The binder covers a surface of helices and adjoining loops on a regulator of ribonuclease activity B domain-containing protein from Pseudomonadota. Acidic side chains lie among aromatic and aliphatic ones across this patch.

Target sequence: MLRDYSQFPDDENGGVLWGMDQDGDDLEIPREMDFSVIFPSEEGALKFATQLLRDGQKVSFAPYEGNAELPWQVQAHPFMVPTHENITGYEEELAKAAKLFGGRNDGWGCVSQCALPE

Starting antibody Fv: VH: QITLKESGPTLVKPTQTLTLTCTFSGFESIFSSPRVSWIRQPPGKALEWLALIGFKDSKDNNPSLKSRLTVTKDTSKNQVVLTMTNMDPVDTATYYCARDYFHGPLHYWGQGTLVTVSS VL: DIQMTQSPSSLSTSVGDRVTITCRASQGVYRLLAWYQQKPGKAPKLLIYEASKLQSGVASRFSGSGSGTDFTFTISSLQPEDVATYFCQQYYRPPWTFGQGTKLEIK

Here is the predicted structure of the unmutated complex.
């Protein structure tokens, strides 16, 4: 199948989504997403998590060992159809908000939604 | 809690352009500005979604009205503006703005403003 | 466009009764469905999202169920303050669309 650049733009997220599609992930199926944000301080991370909770967003909070300078992780878990627009738009707003508390984005993911053979 | 309020003319003449402003306040969110939808409800009829302005100023308009609608956002004034051209008496309705959670339901609504289109 | 059809269009019942309203989508919307309450002269208020999740501050007598194309909204024991029109809305794909509404009255 040829890549549809209107659905899978030529950027990092478009490439990831194209790869998921080629691996058999049905991207029309909504799922719980994991958007990661990492922080230098526990206080900043908890303030950020509290604001997400006030917005009604499912969150998780944990220490993060993947970056010694940013050892606190908050994840937002929206339930969405994983389109390029939805992912990129959410990611950009998380990045803006994270700056207010000293943090930055650390990627996103979700569980694959593939049709199983009968 | 976010508060949204619609403002603009309550009476317009056929063919005129309607401009409505949604002003939001008390917005305490992780997000820099709300995602906002415009919805209308003709008297005694169903709600009709008109348009959305999203986080990166992405816009989505109801295809049936696409050529007539423009939505803009001015975050410095906490405002979203709907413009609808070539008004007709069938466009008489209460117009609402509402906050859309990111791909979620319409969580908070303004009180609405009735716009009457007549000669 | 995804059409949303509600049943019934109106309903008159007694305080304490169980109320059931149904909503059918013309194509599958998974669980991306909301229910709103609208009182006369007021804006809609979100009650249920993601088909079955109760919005914060909403009384526990309200519930929702279903997925795909067929959805149900229930008031377990009708209260006087529940007199309103109720709407379903899909938010799976734009344009987002609403049911025509169900007007609920007390006998």
């Amino acid at each position: 199948m040829l890549r549809d650049y209107s659905q899978f733009p030529d950027d990092e997220n478009g490439g990831v989504l194209w790869g998921m599609d080629q691996d058999g992930d049905d991207l029309e199926i909504p799922r719980e997403m994991d958007f990661s944000v990492i922080f230098p301080s526990e206080e900043g991370a908890l303030k950020f998590a509290t604001q997400l909770l006030r917005d009604g967003q499912k969150v998780s909070f944990a220490p993060y060992e993947g970056n010694a300078e940013l050892p606190w992780q908050v994840q937002a878990h929206p339930f969405m159809v994983p389109t390029h627009e939805n992912i990129t738009g959410y990611e950009e707003e998380l990045a803006k908000a994270a700056k207010l508390f000293g943090g930055r984005n650390d990627g996103w993911g979700c569980v694959s939604q593939c049709a199983l053979p009968e | 809690q976010i508060t949204l309020k619609e403002s603009g003319p309550t009476l317009v003449k056929p063919t005129q352009t309607l401009t409505l402003t949604c002003t939001f306040s008390g917005f305490e969110s992780i997000f820099s500005s709300p995602r906002v939808s415009w919805i209308r409800q003709p008297p005694g009829k169903a709600l009709e979604w008109l348009a959305l302005i999203g986080f990166k100023d992405s816009k989505d308009n109801n295809p049936s009205l696409k050529s007539r609608l423009t939505v803009t956002k001015d975050t410095s004034k906490n405002q979203v503006v709907l413009t609808m051209t070539n008004m007709d008496p069938v466009d008489t309705a209460t117009y609402y703005c509402a906050r859309d959670y990111f791909h979620g339901p319409l969580h908070y609504w303004g009180q609405g403003t009735l716009v009457t289109v007549s000669s | 466009d995804i059409q949303m059809t509600q049943s019934p269009s109106s309903l008159s019942t007694s305080v304490g009764d169980r109320v059931t309203i149904t909503c059918r989508a013309s194509q599958g919307v998974y669980r991306l469905l909301a229910w709103y309450q609208q009182k006369p002269g007021k804006a809609p208020k979100l009650l249920i999202y993601e088909a079955s999740k109760l919005q914060s501050g909403v009384a526990s007598r309200f519930s929702g169920s279903g997925s795909g194309t067929d959805f149900t909204f229930t008031i377990s024991s009708l209260q006087p303050e529940d007199v309103a029109t109720y709407f379903c809305q899909q938010y799976y794909r734009p344009p987002w669309t609403f049911g025509q509404g169900t007007k609920l009255e007390i006998k």

All structures and binding outcomes here come from computation, not measurement. Binder residues are marked VH or VL, and numbering runs sequentially along each chain, without an antibody numbering scheme. Each step is compared with the current lead, initially the starting Fv.

## Step 1: VL 93

The sequence swapping VL arginine 93 to tyrosine, in CDR-L3, is predicted to bind about as tightly as the current lead. A salt bridge with target Glu28 gives way to packing against neighbouring Ile29, possibly an even trade. The arginine stays.

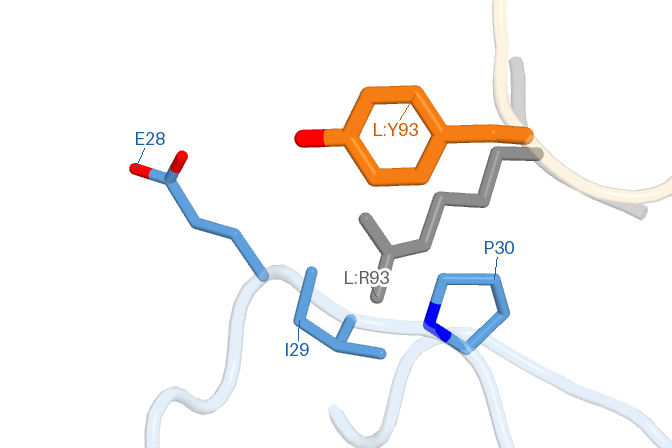
VL arginine 93 to tyrosine, with the old binder overlaid on the new pose, shows the old side chain in gray, the new in orange and target Glu28, Ile29 and Pro30 in blue. Each close-up shows one of several predicted models, with close polar atoms joined by dashes; only those that persist from model to model count as bonds in the text.

## Step 2: VH 29

If VH serine 29 to arginine, in CDR-H1, is tested, it should come out far behind the current lead. Serine hydrogen-bonds to target Asp55, whereas the variant cannot be placed reliably. Arginine may be too long here despite its complementary charge, and the swap is dropped.

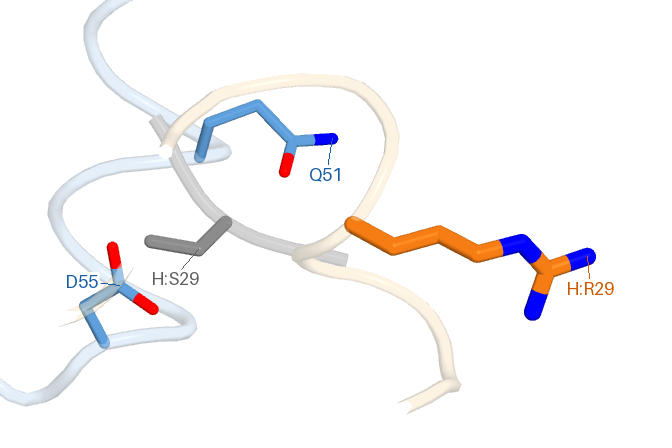
VH serine 29 to arginine is overlaid on the earlier pose beside target Gln51 and Asp55.

## Step 3: VH 101

The predicted binding outcome for VH tyrosine 101 to tryptophan, in CDR-H3, is a wash against the current lead. The larger ring still rests on target Asp55 and also reaches Gln57, with no evident benefit. Tyrosine remains.

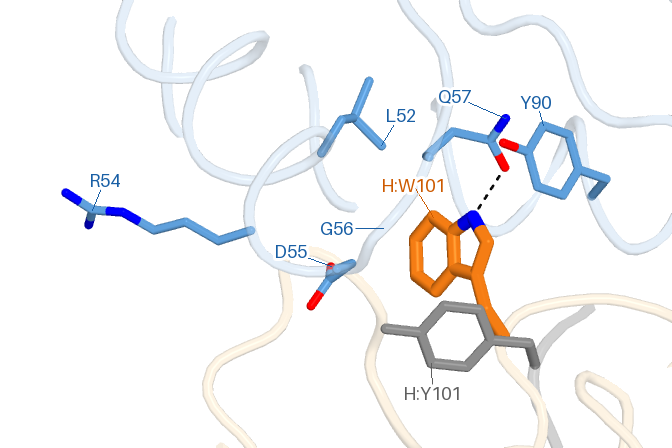
VH tyrosine 101 to tryptophan appears with target residues including Asp55, Gly56 and Gln57.

## Step 4: VH 55 and VL 92

The sequence combining VH phenylalanine 55 to aspartate (CDR-H2) and VL tyrosine 92 to methionine (CDR-L3) is expected to bind with essentially unchanged tightness. VH 55 exchanges packing on target Glu93 for a salt bridge with Lys96. VL Tyr92 hydrogen-bonds to the target's Glu28 backbone and lies against Val81, while methionine only grazes both.

VH Phe31, Ser32 and Phe102 also lose contacts. The new bridge may offset these losses, but neither swap is assessed alone, and neither is kept.

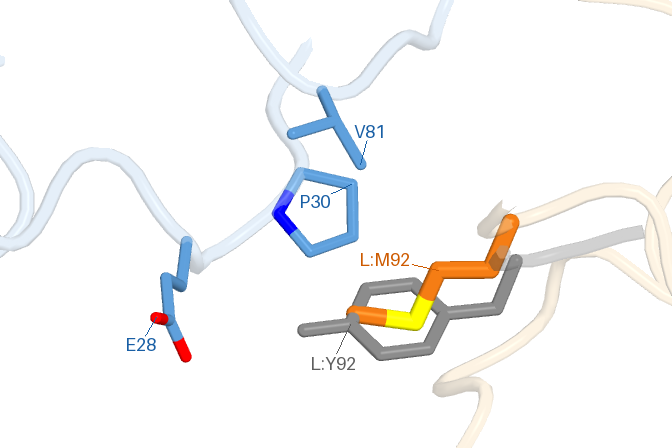
VL tyrosine 92 to methionine is shown with target Glu28, Pro30 and Val81.

## Step 5: VH 103

If tested, VH histidine 103 to phenylalanine, in CDR-H3, should finish far ahead of the current lead. Histidine hydrogen-bonds to target Asn86, whereas phenylalanine nestles against Met80, Asn86 and Tyr90. Neighbouring VH Phe102 moves from target Met80 and Tyr90 to Gly56 and Gln57.

A nonpolar ring probably suits this methionine and tyrosine surface better than a polar imidazole, and the neighbour's shift may contribute. The swap is carried forward.

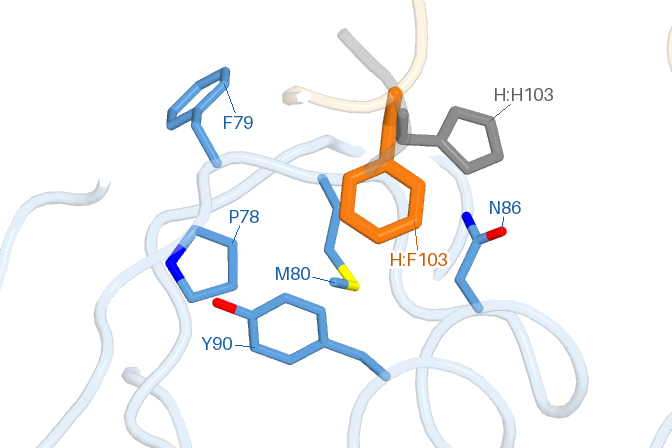
VH histidine 103 to phenylalanine appears with target residues including Met80, Asn86 and Tyr90.

## Step 6: VL 32

For VL leucine 32 to phenylalanine, in CDR-L1, the computed binding outcome is a large loss against the current lead. Leucine fits against target Pro30 and Phe79, but the variant has no dependable pose. A rigid, larger ring may not fit there, and leucine stays.

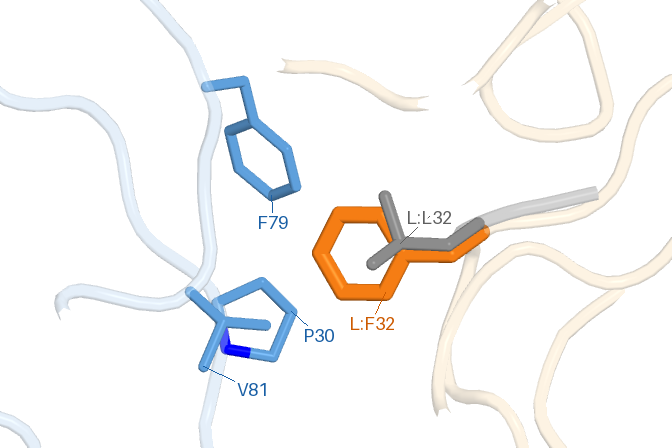
VL leucine 32 to phenylalanine is overlaid on the earlier pose beside target Pro30, Phe79 and Val81.

## Step 7: VH 56

The sequence containing VH lysine 56 to arginine, in CDR-H2, is predicted to bind more tightly. In the current lead, lysine lies along target Gly89 and Glu92 and forms a salt bridge with the latter. Arginine keeps these contacts, adding a bridge to Glu85 and packing on Thr88. Its broad guanidinium group plausibly helps by engaging both acids on this helix. The swap is adopted.

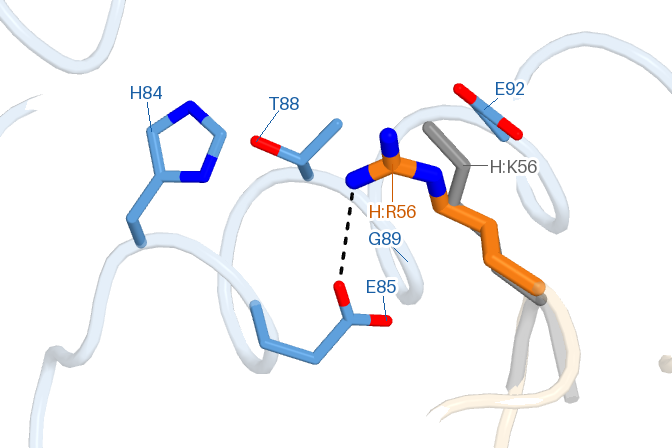
VH lysine 56 to arginine is shown with target His84, Glu85, Thr88, Gly89 and Glu92.

## Step 8: VH 54 and VH 59

If VH glycine 54 to lysine and VH lysine 59 to threonine, both in CDR-H2, are tested together, they should come out ahead of the current lead. VH Lys54 leans on target Glu85, where glycine has no stable contact, and neither residue at VH 59 steadily engages the target.

VH Ser33 gains a backbone hydrogen bond to target Glu93, while VH Ser32 loses a hydrogen bond to that residue and VH Ser58 loses packing on Glu85. A positive charge near this acidic helix may help, but the credit cannot be divided. Both swaps are carried forward.

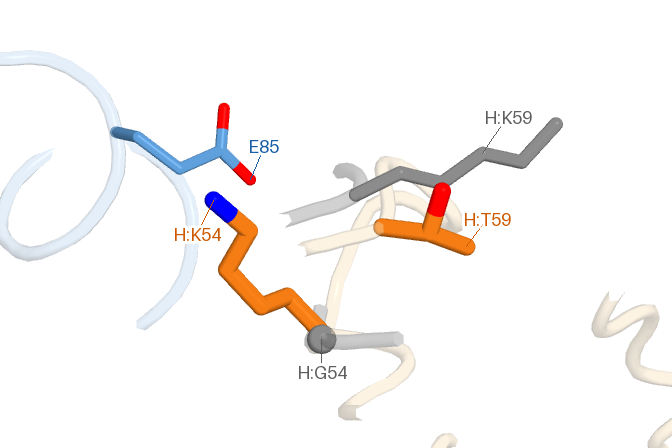
VH glycine 54 to lysine and VH lysine 59 to threonine appear with target Glu85.

## Step 9: VL 30

The modelled binding outcome for VL tyrosine 30 to alanine, in CDR-L1, is a loss relative to the current lead. Tyrosine covers target Ile29 and Pro30, while alanine reaches only Pro30. Reduced nonpolar contact is the likely cost, and tyrosine is retained.

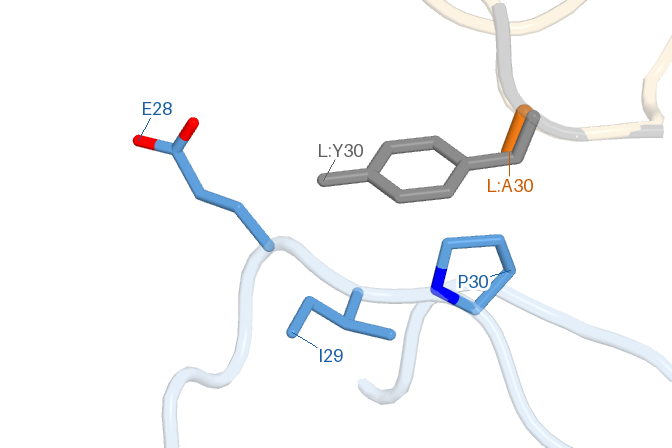
VL tyrosine 30 to alanine is shown with target Glu28, Ile29 and Pro30.

## Step 10: VH 28

With VH glutamate 28 to arginine, in CDR-H1, the sequence is predicted to bind about as tightly as the current lead. Glutamate merely brushes target Asp55, and arginine brushes Gln51 and Asp55, while VH Ser32 regains its hydrogen bond to Glu93. The position seems too peripheral for charge reversal to matter, and the swap is set aside.

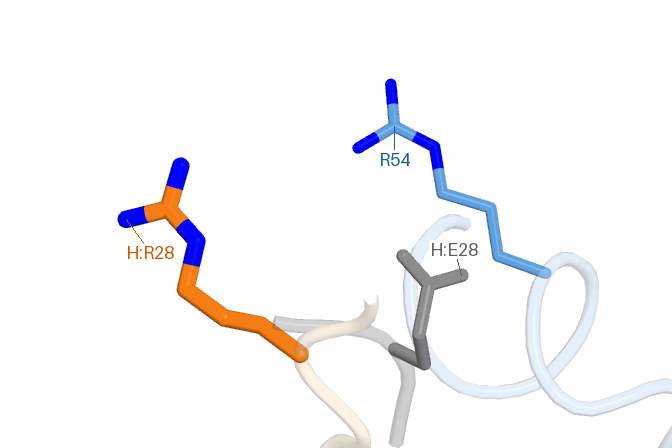
VH glutamate 28 to arginine appears with target Arg54.

## Step 11: VH 27 and VH 33

Tested together, VH phenylalanine 27 to aspartate and VH serine 33 to asparagine, both in CDR-H1, should come out level with the current lead. VH 27 loses faint contact with target Gln51 and Arg54. VH Asn33 preserves the backbone hydrogen bond to Glu93, which presumably does not require serine. The salt bridge to target Glu85 passes from VH Arg56 to VH Lys54. Neither swap is kept.

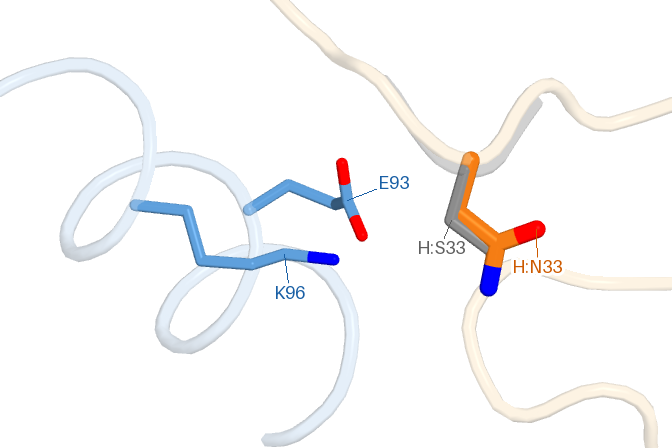
VH serine 33 to asparagine is shown with target Glu93 and Lys96.

## Step 12: VH 29 and VL 32

The expected binding outcome for VH serine 29 to tyrosine with VL leucine 32 to arginine is a large loss against the current lead. Serine's hydrogen bond to target Asp55 and leucine's packing on Pro30 and Phe79 give way to an uncertain pose. Either swap could be responsible, since larger residues at each position also fare poorly in steps 2 and 6. Both are dropped.

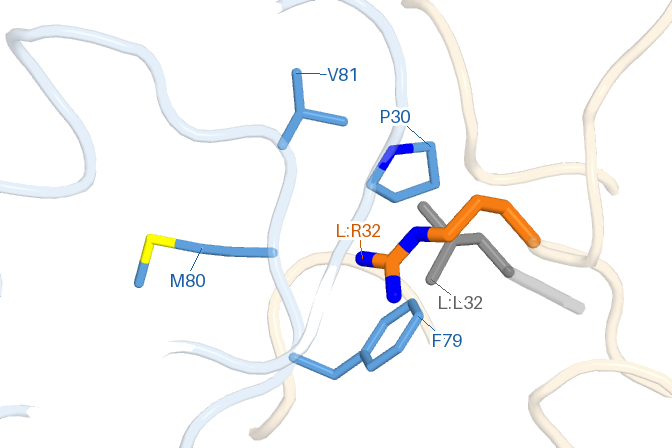
VL leucine 32 to arginine appears with target Pro30, Phe79, Met80 and Val81.

## Step 13: VL 32

The sequence containing VL leucine 32 to tyrosine is predicted to bind far more loosely than the current lead. Tyrosine retains target Phe79 but loses Pro30. Contacts also shift across VH: among the changes, Phe31 and Phe55 lose target Leu94 and Gly89, while Phe102 and Phe103 gain target Tyr90 and Phe79. The extra bulk may displace the binder, consistent with the other swaps here. Leucine stays.

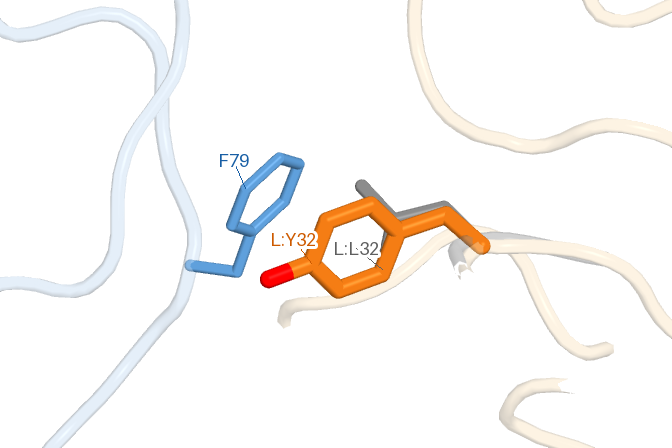
VL leucine 32 to tyrosine is shown beside target Phe79, with the old binder overlaid on the new pose.

## Step 14: VH 27

If VH phenylalanine 27 to aspartate is tested alone, it should finish level with the current lead. The ring only skims target Gln51 and Arg54, and aspartate makes no lasting contact, so little appears to be at stake. The swap is not adopted.

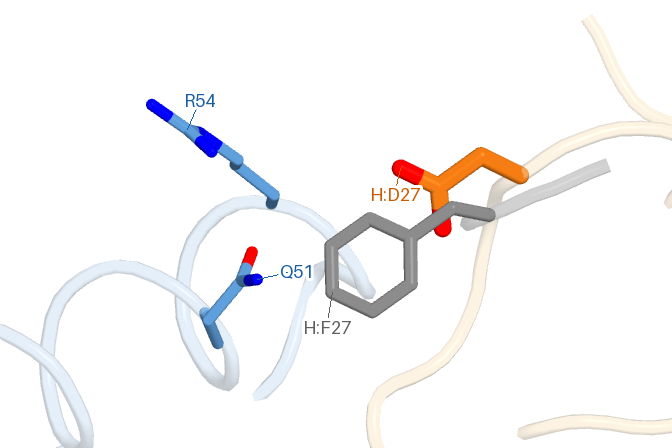
VH phenylalanine 27 to aspartate appears with target Gln51 and Arg54.

## Step 15: VH 101

The computed binding outcome for VH tyrosine 101 to leucine is a wash against the current lead. Tyrosine by now only grazes target Asp55, as does leucine, although VH Phe102 gains packing there. As with tryptophan, the position seems tolerant, and tyrosine remains.

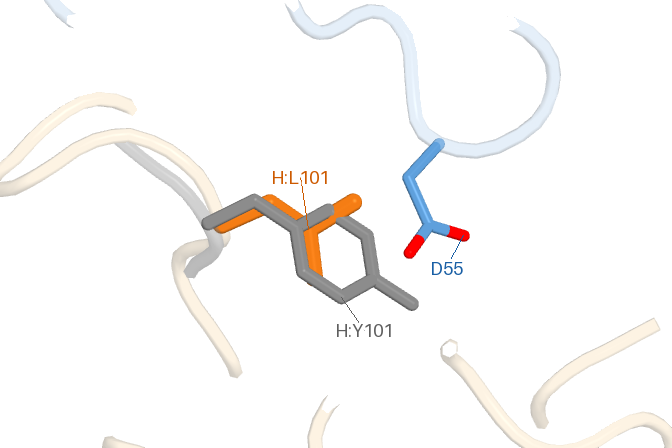
VH tyrosine 101 to leucine is shown with target Asp55.

## What the predictions favor

The best design carries VH glycine 54 to lysine, lysine 56 to arginine, lysine 59 to threonine and histidine 103 to phenylalanine, with VL unchanged. Its interface is confidently modelled, and its predicted binding ranks far above the start.

Final sequence: VH: QITLKESGPTLVKPTQTLTLTCTFSGFESIFSSPRVSWIRQPPGKALEWLALIKFRDSTDNNPSLKSRLTVTKDTSKNQVVLTMTNMDPVDTATYYCARDYFFGPLHYWGQGTLVTVSS VL: DIQMTQSPSSLSTSVGDRVTITCRASQGVYRLLAWYQQKPGKAPKLLIYEASKLQSGVASRFSGSGSGTDFTFTISSLQPEDVATYFCQQYYRPPWTFGQGTKLEIK

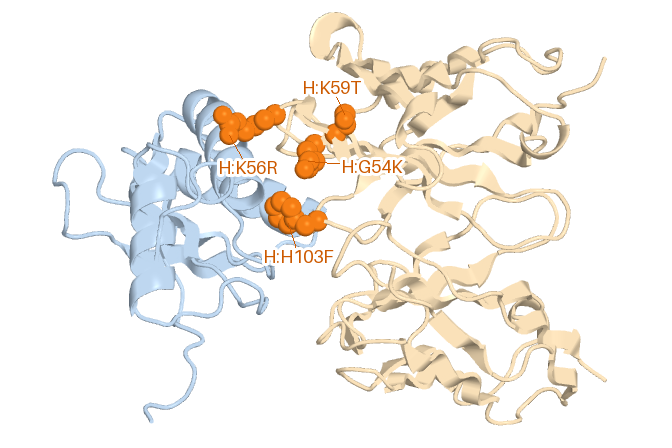
The final complex shows the target in pale blue and the binder in pale orange, with side chains that differ from the start as orange spheres.

The predictions favor a nonpolar aromatic ring at VH 103 against target Met80 and Tyr90, and arginine at VH 56 spanning Glu85 and Glu92. VH Lys54 and Thr59 are supported only as a pair. VL 30 does better with tyrosine than alanine over target Ile29 and Pro30. VH Ile30 and Phe31 supply hydrophobic packing on the helices, though neither is varied.

VH 27, 28 and 101 and VL 93 tolerate the swaps tried without predicted gain. The changes to avoid are bulkier residues at VH 29 and VL 32, where the predictions favor a small hydrogen-bonding serine beside target Asp55 and an aliphatic leucine against target Pro30 and Phe79.